Client: The target is a cysteine proteinase inhibitor from spinach, Spinacia oleracea: MRRSLALGGLEPVDPNSPKIQEVSAWAVNQYNKEQGESLKFVRALDAKKQLVNGMNYYIVLEATSDGLPSPNPYLRNNFSVKVYEQASTDTLELLEFKPLLQENARIAIPN

The starting nanobody, numbered sequentially along its chain, is: DVQLQASGGGSVQAGGSLRLSCVASQNISDFVAVGWYRQVPGSQRERVALIIYDKIIYAGSVEGRFTISRDNAKNSIYLQMNNLKPEDSAVYYCRATEERIYWGQGTQVTVSS

Co-folded model of the target and the binder:
């Protein structure tokens, strides 16, 4: 992605940083509330931030029903997540939460 | 909305201890995260301790000296601060995350050498 003005560029962030851990856990909880699911946040795998009027977070995270990492790589539950944090109101908004794992489809795990 | 009231600050000599408390106006059992931040005038707030679900994270400068805890029945978050140093002097803010981020009003901690 091309870097815009200094306030709008995408910057890598340590996925293990406390901020990314908190935003990731929040996003999974919000997704559960909206979709009637019960996923538990496991880990963030990649993260970027973007200064806007507030902050956008782009996170690749793993979440599973029991909170444990998937032992089978073909069953990995990875998600692409986008969260907006509005600094003036200290509010969070879940903008996107979608699965990434095409390889854990039926073709990777035979009957 | 959630209101957070921090207390327990004060003045203490280096090596001393203080226990901070933060009481929430509503049930905190469903909060995604709760924690303590601190701020020295002219600087950004920095994280001191954070509980995310069942995971606890400390700033490196306080690890081994500070202990965060929560008591959901009392809607309270605590920070036990031992072996205090002058560089720990700051206003301490409790923080909680639900649908948004909530901040307490702060409590002053002053550690004299």
């Amino acid at each position: 992605m091309r870097r815009s003005l200094a306030l709008g560029g995408l910057e890598p962030v340590d996925p293990n940083s406390p901020k990314i851990q908190e935003v990731s856990a929040w996003a999974v909880n919000q997704y559960n509330k909206e979709q009637g699911e019960s996923l538990k946040f496991v880990r963030a795998l990649d993260a970027k931030k973007q200064l806007v009027n507030g902050m956008n977070y782009y996170i690749v995270l793993e979440a599973t029903s029991d909170g444990l990492p998937s032992p089978n790589p073909y069953l990995r539950n990875n998600f692409s997540v986008k969260v907006y944090e509005q600094a003036s109101t200290d509010t969070l908004e879940l903008l996107e939460f979608k699965p990434l794992l095409q390889e854990n489809a039926r073709i990777a795990i035979p009957n | 909305d959630v209101q957070l009231q921090a207390s327990g600050g004060g003045s203490v000599q280096a090596g001393g201890s203080l226990r901070l408390s933060c009481v929430a106006s509503q049930n905190i059992s469903d909060f995604v995260a709760v924690g303590w931040y601190r701020q020295v005038p002219g600087s950004q707030r920095e994280r001191v301790a954070l509980i995310i679900y069942d995971k606890i994270i400390y700033a490196g400068s306080v690890e081994g000296r500070f202990t965060i805890s929560r008591d959901n029945a009392k809607n309270s978050i605590y920070l036990q601060m031992n072996n205090l140093k002058p560089e720990d002097s700051a206003v301490y803010y409790c923080r909680a995350t639900e649908e948004r981020i909530y901040w307490g009003q702060g409590t002053q901690v002053t550690v004299s050498s």

Consultant: All structures and binding effects here are computational predictions, with no experimental measurements behind them.

Client: Is a candidate with L50→W and R95→F something I'd regret ordering, binding-wise?

Consultant: Probably; predicted binding gets worse. The binder's L50, in CDR2, only grazes target P18 and E22, while its R95, in CDR3, forms a salt bridge with E22 despite lying near the positive K19. With both swaps, the complex can't be modelled reliably. Phenylalanine cannot make that salt bridge and tryptophan adds bulk, but their effects can't be separated.

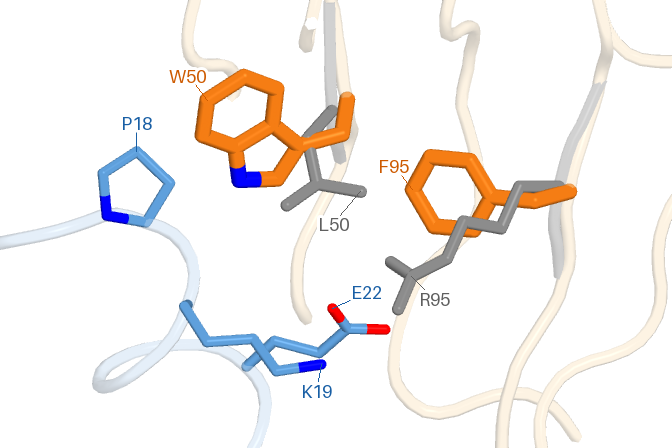
L50→W and R95→F laid onto the parent's pose near target P18, K19 and E22, with old side chains gray, new ones orange and target residues blue. These views use one predicted model apiece and draw its polar contacts as dashes; the discussion ignores those that don't recur across predictions.

Client: Does L50→R enhance binding to the target?

Consultant: No, it reduces predicted binding. Leucine's light contact with target P18 and E22 gives way to an uncertain placement of the binder. Arginine might pair with E22 in principle, but this position may lack room for a longer side chain. The starting design remains the parent.

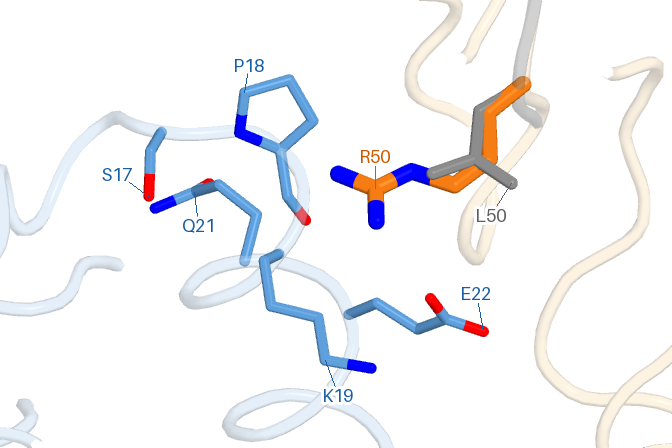
L50→R overlaid on the parent's pose, beside target P18, K19 and E22.

Client: Is Y53→I predicted to give the better binder?

Consultant: Yes, predicted far better, and it becomes the parent. In CDR2, tyrosine rests against target A25 and hydrogen-bonds to its backbone. Isoleucine gives up the bond and keeps the nonpolar contact. A compact hydrophobic group may suit this alanine on the target's helix, though the contacts don't explain so large a gain.

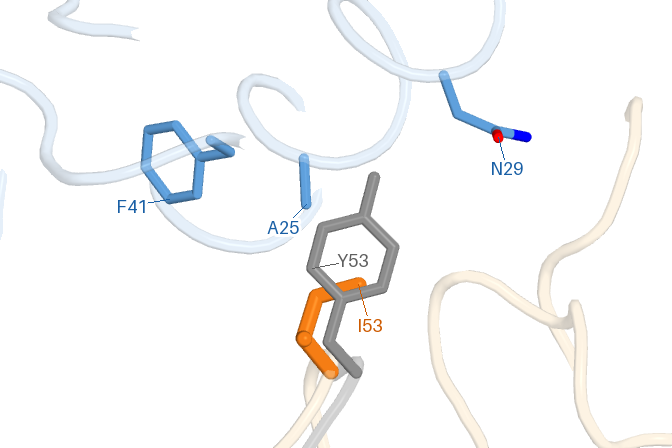
Y53→I with target A25, N29 and F41.

Client: Does I52→R, next door, represent an improvement in binding?

Consultant: No, a large predicted regression. The binder's I52 sits against target P18, Q21 and E22, and with arginine there is no dependable binding arrangement. A long, charged side chain probably fits poorly where isoleucine lies close against the helix.

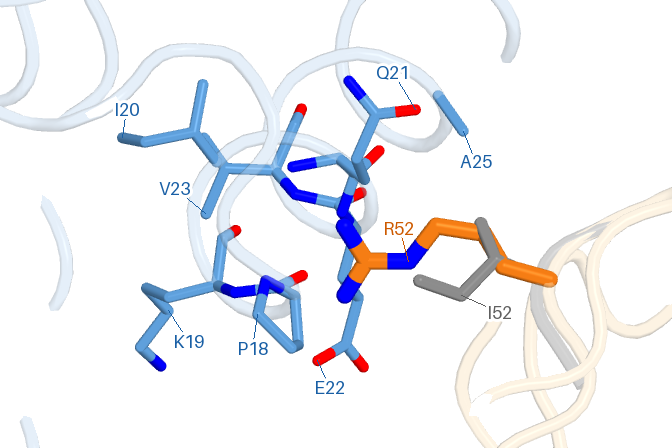
I52→R placed on the parent's pose, near target P18, Q21 and E22.

Client: Would I regret ordering A33→R?

Consultant: Probably; predicted binding gets much worse. The binder's A33, in CDR1, touches target E22, and the arginine candidate can't be positioned with confidence. Opposite charges attract, but a spot where a methyl group already reaches the target likely has little spare room.

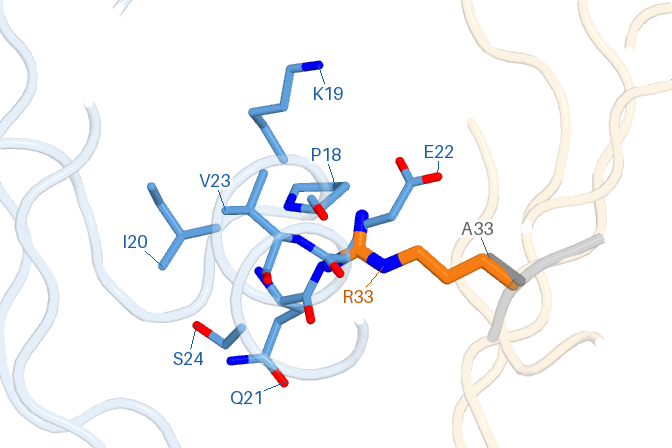
A33→R superimposed on the parent's pose, with target E22 and its neighbors.

Client: Does T97→N enhance binding?

Consultant: No, it sharply reduces predicted binding. In CDR3, T97 both hydrogen-bonds to target E22 and nestles against it. Asparagine can also donate hydrogen bonds, yet yields no trustworthy pose. Its amide reaches farther than threonine's hydroxyl, so the geometry may be unsuitable.

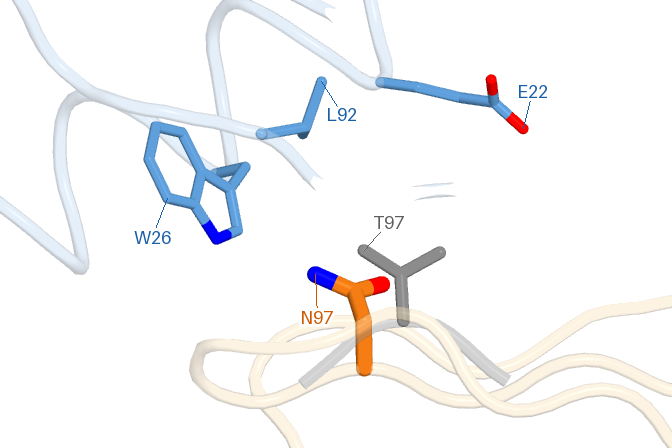
T97→N with target E22, W26 and L92.

Client: Is the I101→Y candidate predicted to be the better binder?

Consultant: Yes, predicted better, so the swap is carried forward. The binder's I101, in CDR3, contacts target D90, and their backbones hydrogen-bond. Tyrosine preserves this, extends its contact to target E85 and L92, and hydrogen-bonds to E85. A ring tipped with a hydroxyl seems well suited to a patch that pairs a leucine with an acid.

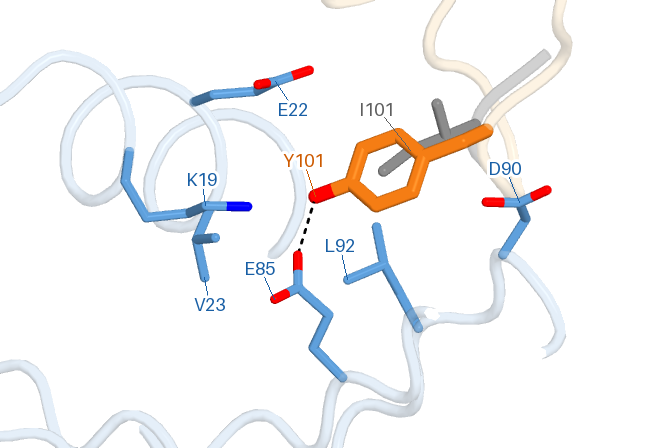
I101→Y among target residues including E85, D90 and L92.

Client: Is R95→K an improvement in binding?

Consultant: No, a predicted regression. Lysine still forms the salt bridge with target E22, so the contacts give no clear reason. Arginine's broad, flat charged group may engage the carboxylate better than lysine's amine does.

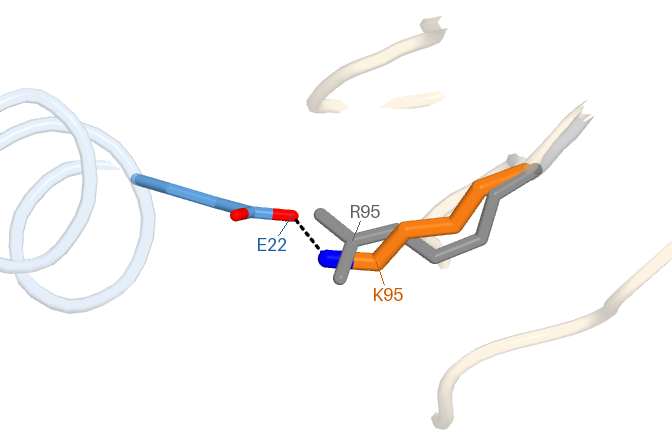
R95→K beside target E22.

Client: Binding-wise, is R100→L an order I'd regret?

Consultant: Probably; binding is predicted to fall a long way. This CDR3 arginine hydrogen-bonds to the backbone of target T89 and leans on D90. Leucine loses both and touches target T91 instead. That polar, acidic stretch appears to favor a positive hydrogen-bond donor over a purely nonpolar side chain.

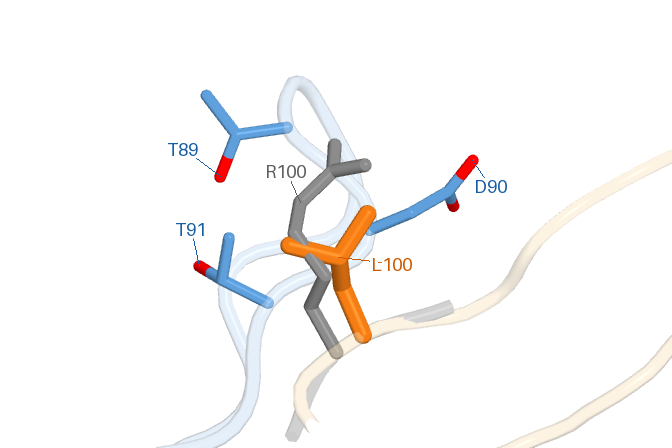
R100→L with target T89, D90 and T91.

Client: Does A33→N enhance binding?

Consultant: No, it greatly reduces predicted binding. Alanine's contact with target E22 again gives way to an unresolved pose. Both arginine and the more modest asparagine fare poorly, which suggests that binder position 33 needs to stay small.

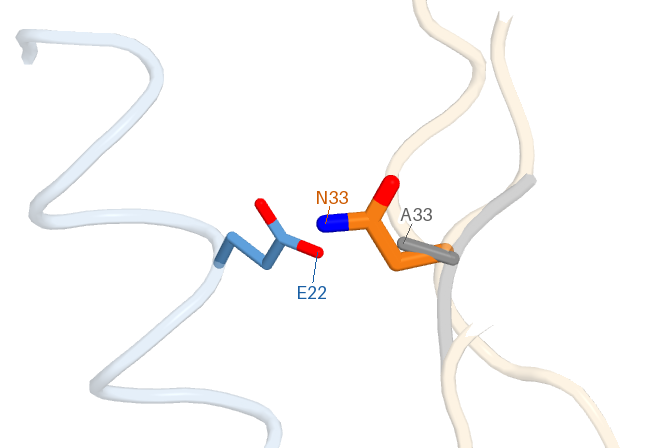
A33→N laid onto the parent's pose, next to target E22.

Client: Is E99→S predicted to bind better?

Consultant: Yes, predicted better, and this is the new parent. At this CDR3 position, glutamate and serine alike only brush target W26 and L92, so direct contacts don't account for the gain. Removing a negative charge may help near a target surface that carries several acids.

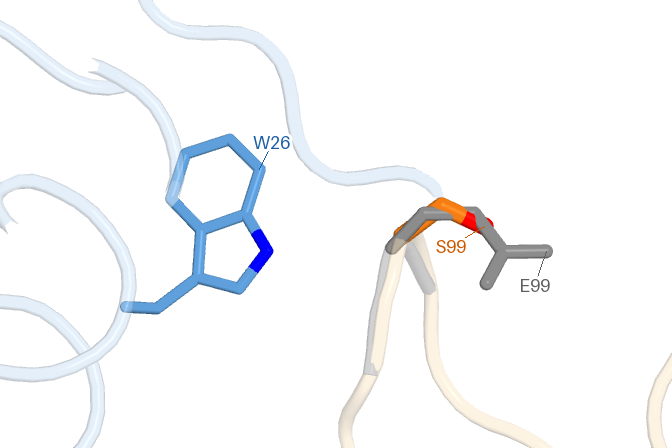
E99→S near target W26.

Client: Does T97→V represent an improvement?

Consultant: No, a large regression in predicted binding. Valine has nearly threonine's shape but cannot hydrogen-bond to target E22, and the model no longer settles on a clear pose. Together with the asparagine result, this suggests that binder position 97 needs a hydroxyl at just this reach.

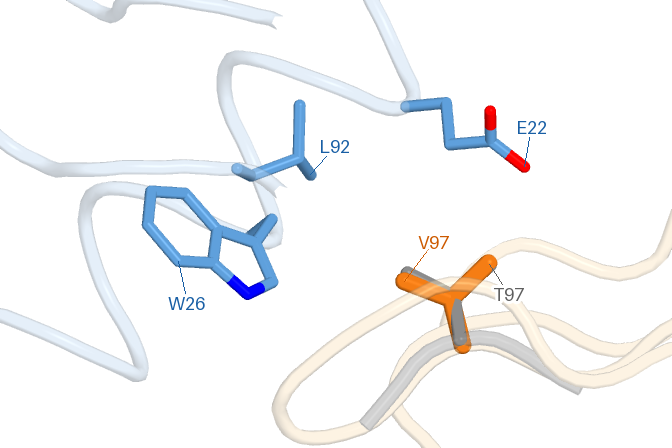
T97→V beside target E22, W26 and L92.

Client: Would I regret ordering Y101→E?

Consultant: Probably; predicted binding gets far worse. The binder's tyrosine contacts target E85, D90 and L92, whereas the glutamate candidate has no reliable placement. The swap removes the ring and brings a negative charge toward acidic residues, both plausibly costly.

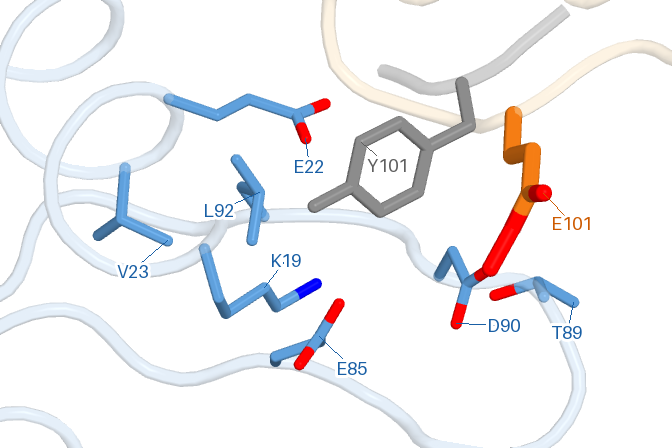
Y101→E with target E85, D90, L92 and surrounding residues.

Client: Do I52→V and Y101→H together enhance binding?

Consultant: No, they reduce predicted binding substantially. Valine keeps contact with target E22 but loses Q21. Histidine retains the hydrogen bonds to target E85 and the D90 backbone, but no longer lies snugly against E85 or L92.

Elsewhere, the binder's T97 loses its close fit against E22, R100 loses a salt bridge that it makes with D90 in the parent, and R95 approaches the like-charged target K19. Both smaller side chains may loosen the fit, but neither can be singled out.

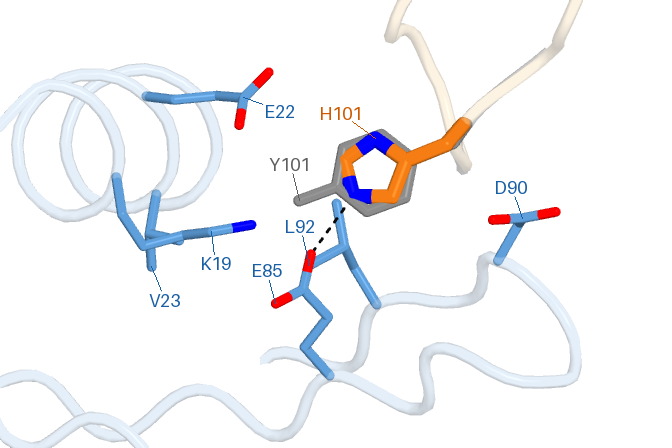
The Y101→H swap with target E85, D90 and L92.

Client: Is Y101→M predicted to be the better binder?

Consultant: No, predicted far worse. Methionine touches target L92 and keeps the backbone bond to D90, but loses E85. The binder's R100 shifts from target D90 to T91, giving up its salt bridge, while T97 fits less closely against E22 and R95 nears K19. A flexible nonpolar chain seems unable to hold CDR3 as tyrosine does.

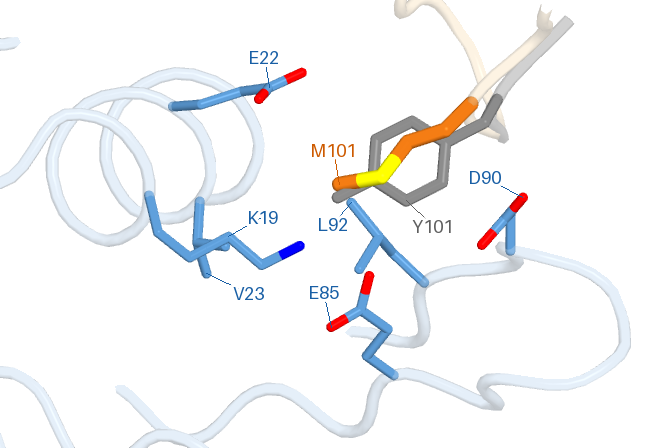
Y101→M near target E85, D90 and L92.

Client: Does Y101→N improve binding?

Consultant: No, it is a large predicted regression, and how this candidate would sit on the target is uncertain. Asparagine is polar, but probably too short to replace tyrosine's hydrogen bond to target E85 and its ring contact with L92.

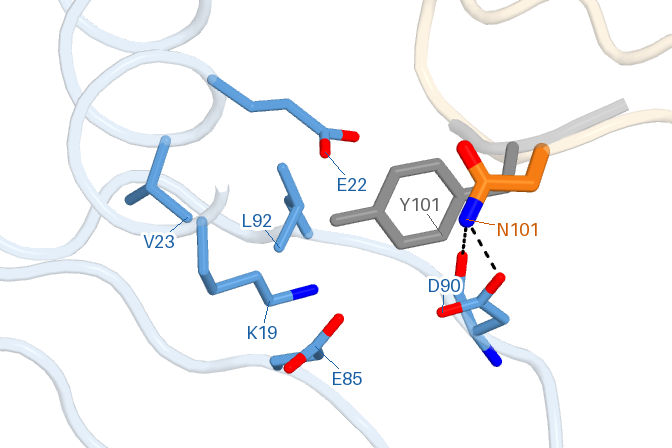
Y101→N shown with target E85, D90 and L92.

Client: Is I57→T plus E98→Y something I'd regret ordering?

Consultant: No, the pair improves predicted binding, and both swaps join the parent. In CDR2, threonine touches target P18 as isoleucine does. In CDR3, Y98 keeps the hydrogen bond from its backbone to target W26 but loses glutamate's salt bridge with K33. The binder's I52 also gains contact with P18, while R95 comes near K19.

The K33 salt bridge looks dispensable in this setting. The contacts don't clearly explain the gain, though, and neither swap can take the credit alone.

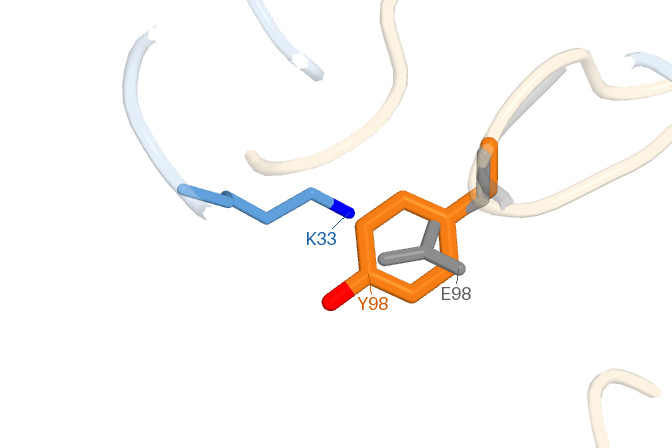
The E98→Y swap beside target K33.

Client: Does Y101→S enhance binding?

Consultant: No, it greatly reduces predicted binding. The binder adopts a different pose, with serine hydrogen-bonding to target Q35 in place of tyrosine's contacts with E85, D90 and L92. A hydroxyl without the ring to carry it seems insufficient to anchor the original arrangement.

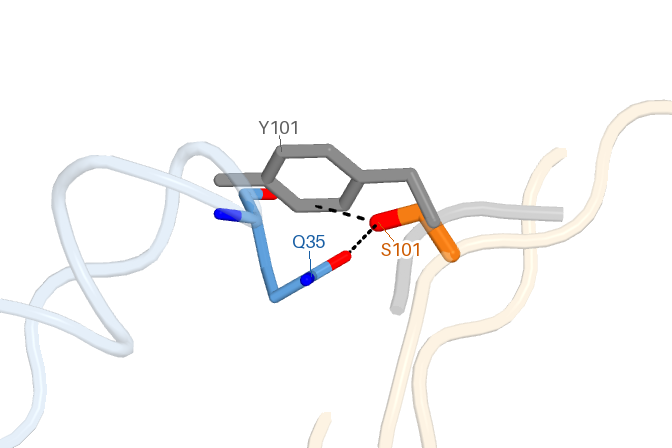
Y101→S near target Q35, with the parent laid onto the new pose.

Client: Which design comes out best overall?

Consultant: The one carrying Y53→I, I57→T, E98→Y, E99→S and I101→Y. It is predicted to bind far better than the starting nanobody, and its interface is modelled with confidence.

Its sequence is: DVQLQASGGGSVQAGGSLRLSCVASQNISDFVAVGWYRQVPGSQRERVALIIIDKITYAGSVEGRFTISRDNAKNSIYLQMNNLKPEDSAVYYCRATYSRYYWGQGTQVTVSS

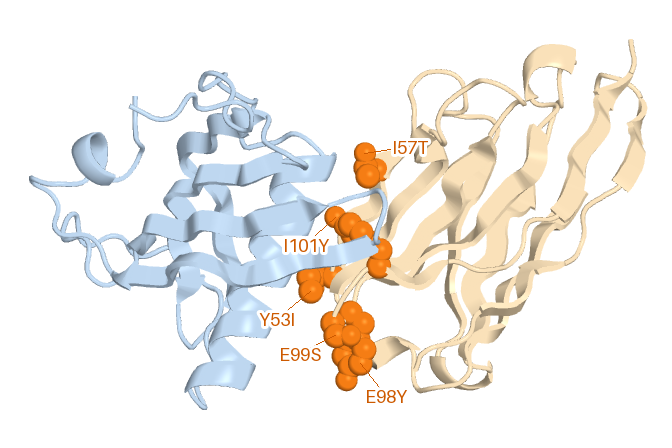
The whole final complex, with the target pale blue, the binder pale orange and side chains that differ from the start as orange spheres.

Client: So what does this target want from a binder?

Consultant: The predictions favor a close fit along the target's helix, centered on E22. That acid takes a salt bridge from binder R95, where arginine beats lysine, and a hydrogen bond from T97, where neither asparagine nor valine substitutes. Around it they favor a small A33, leucine at 50, and compact hydrophobic side chains at 52 and 53, covering target P18, Q21, E22 and A25. Binder V32 lies against target A25, W26 and N29, and R47 and T57 against P18, though their individual contributions aren't established.

The other anchor is the target's patch of E85, D90 and L92. Here the predictions favor tyrosine at binder position 101, for its ring, hydroxyl and reach, and arginine at 100 to pair with D90. The binder's framework W103 also hydrogen-bonds to D90. Nearby, serine is preferred to glutamate at 99, and position 98 accepts tyrosine, at least alongside T57, while its backbone holds target W26.

The predictions argue against forcing arginine into positions 33, 50 or 52 just because target E22 is close, replacing R100 with leucine, or trading Y101 for something smaller, more flexible or acidic.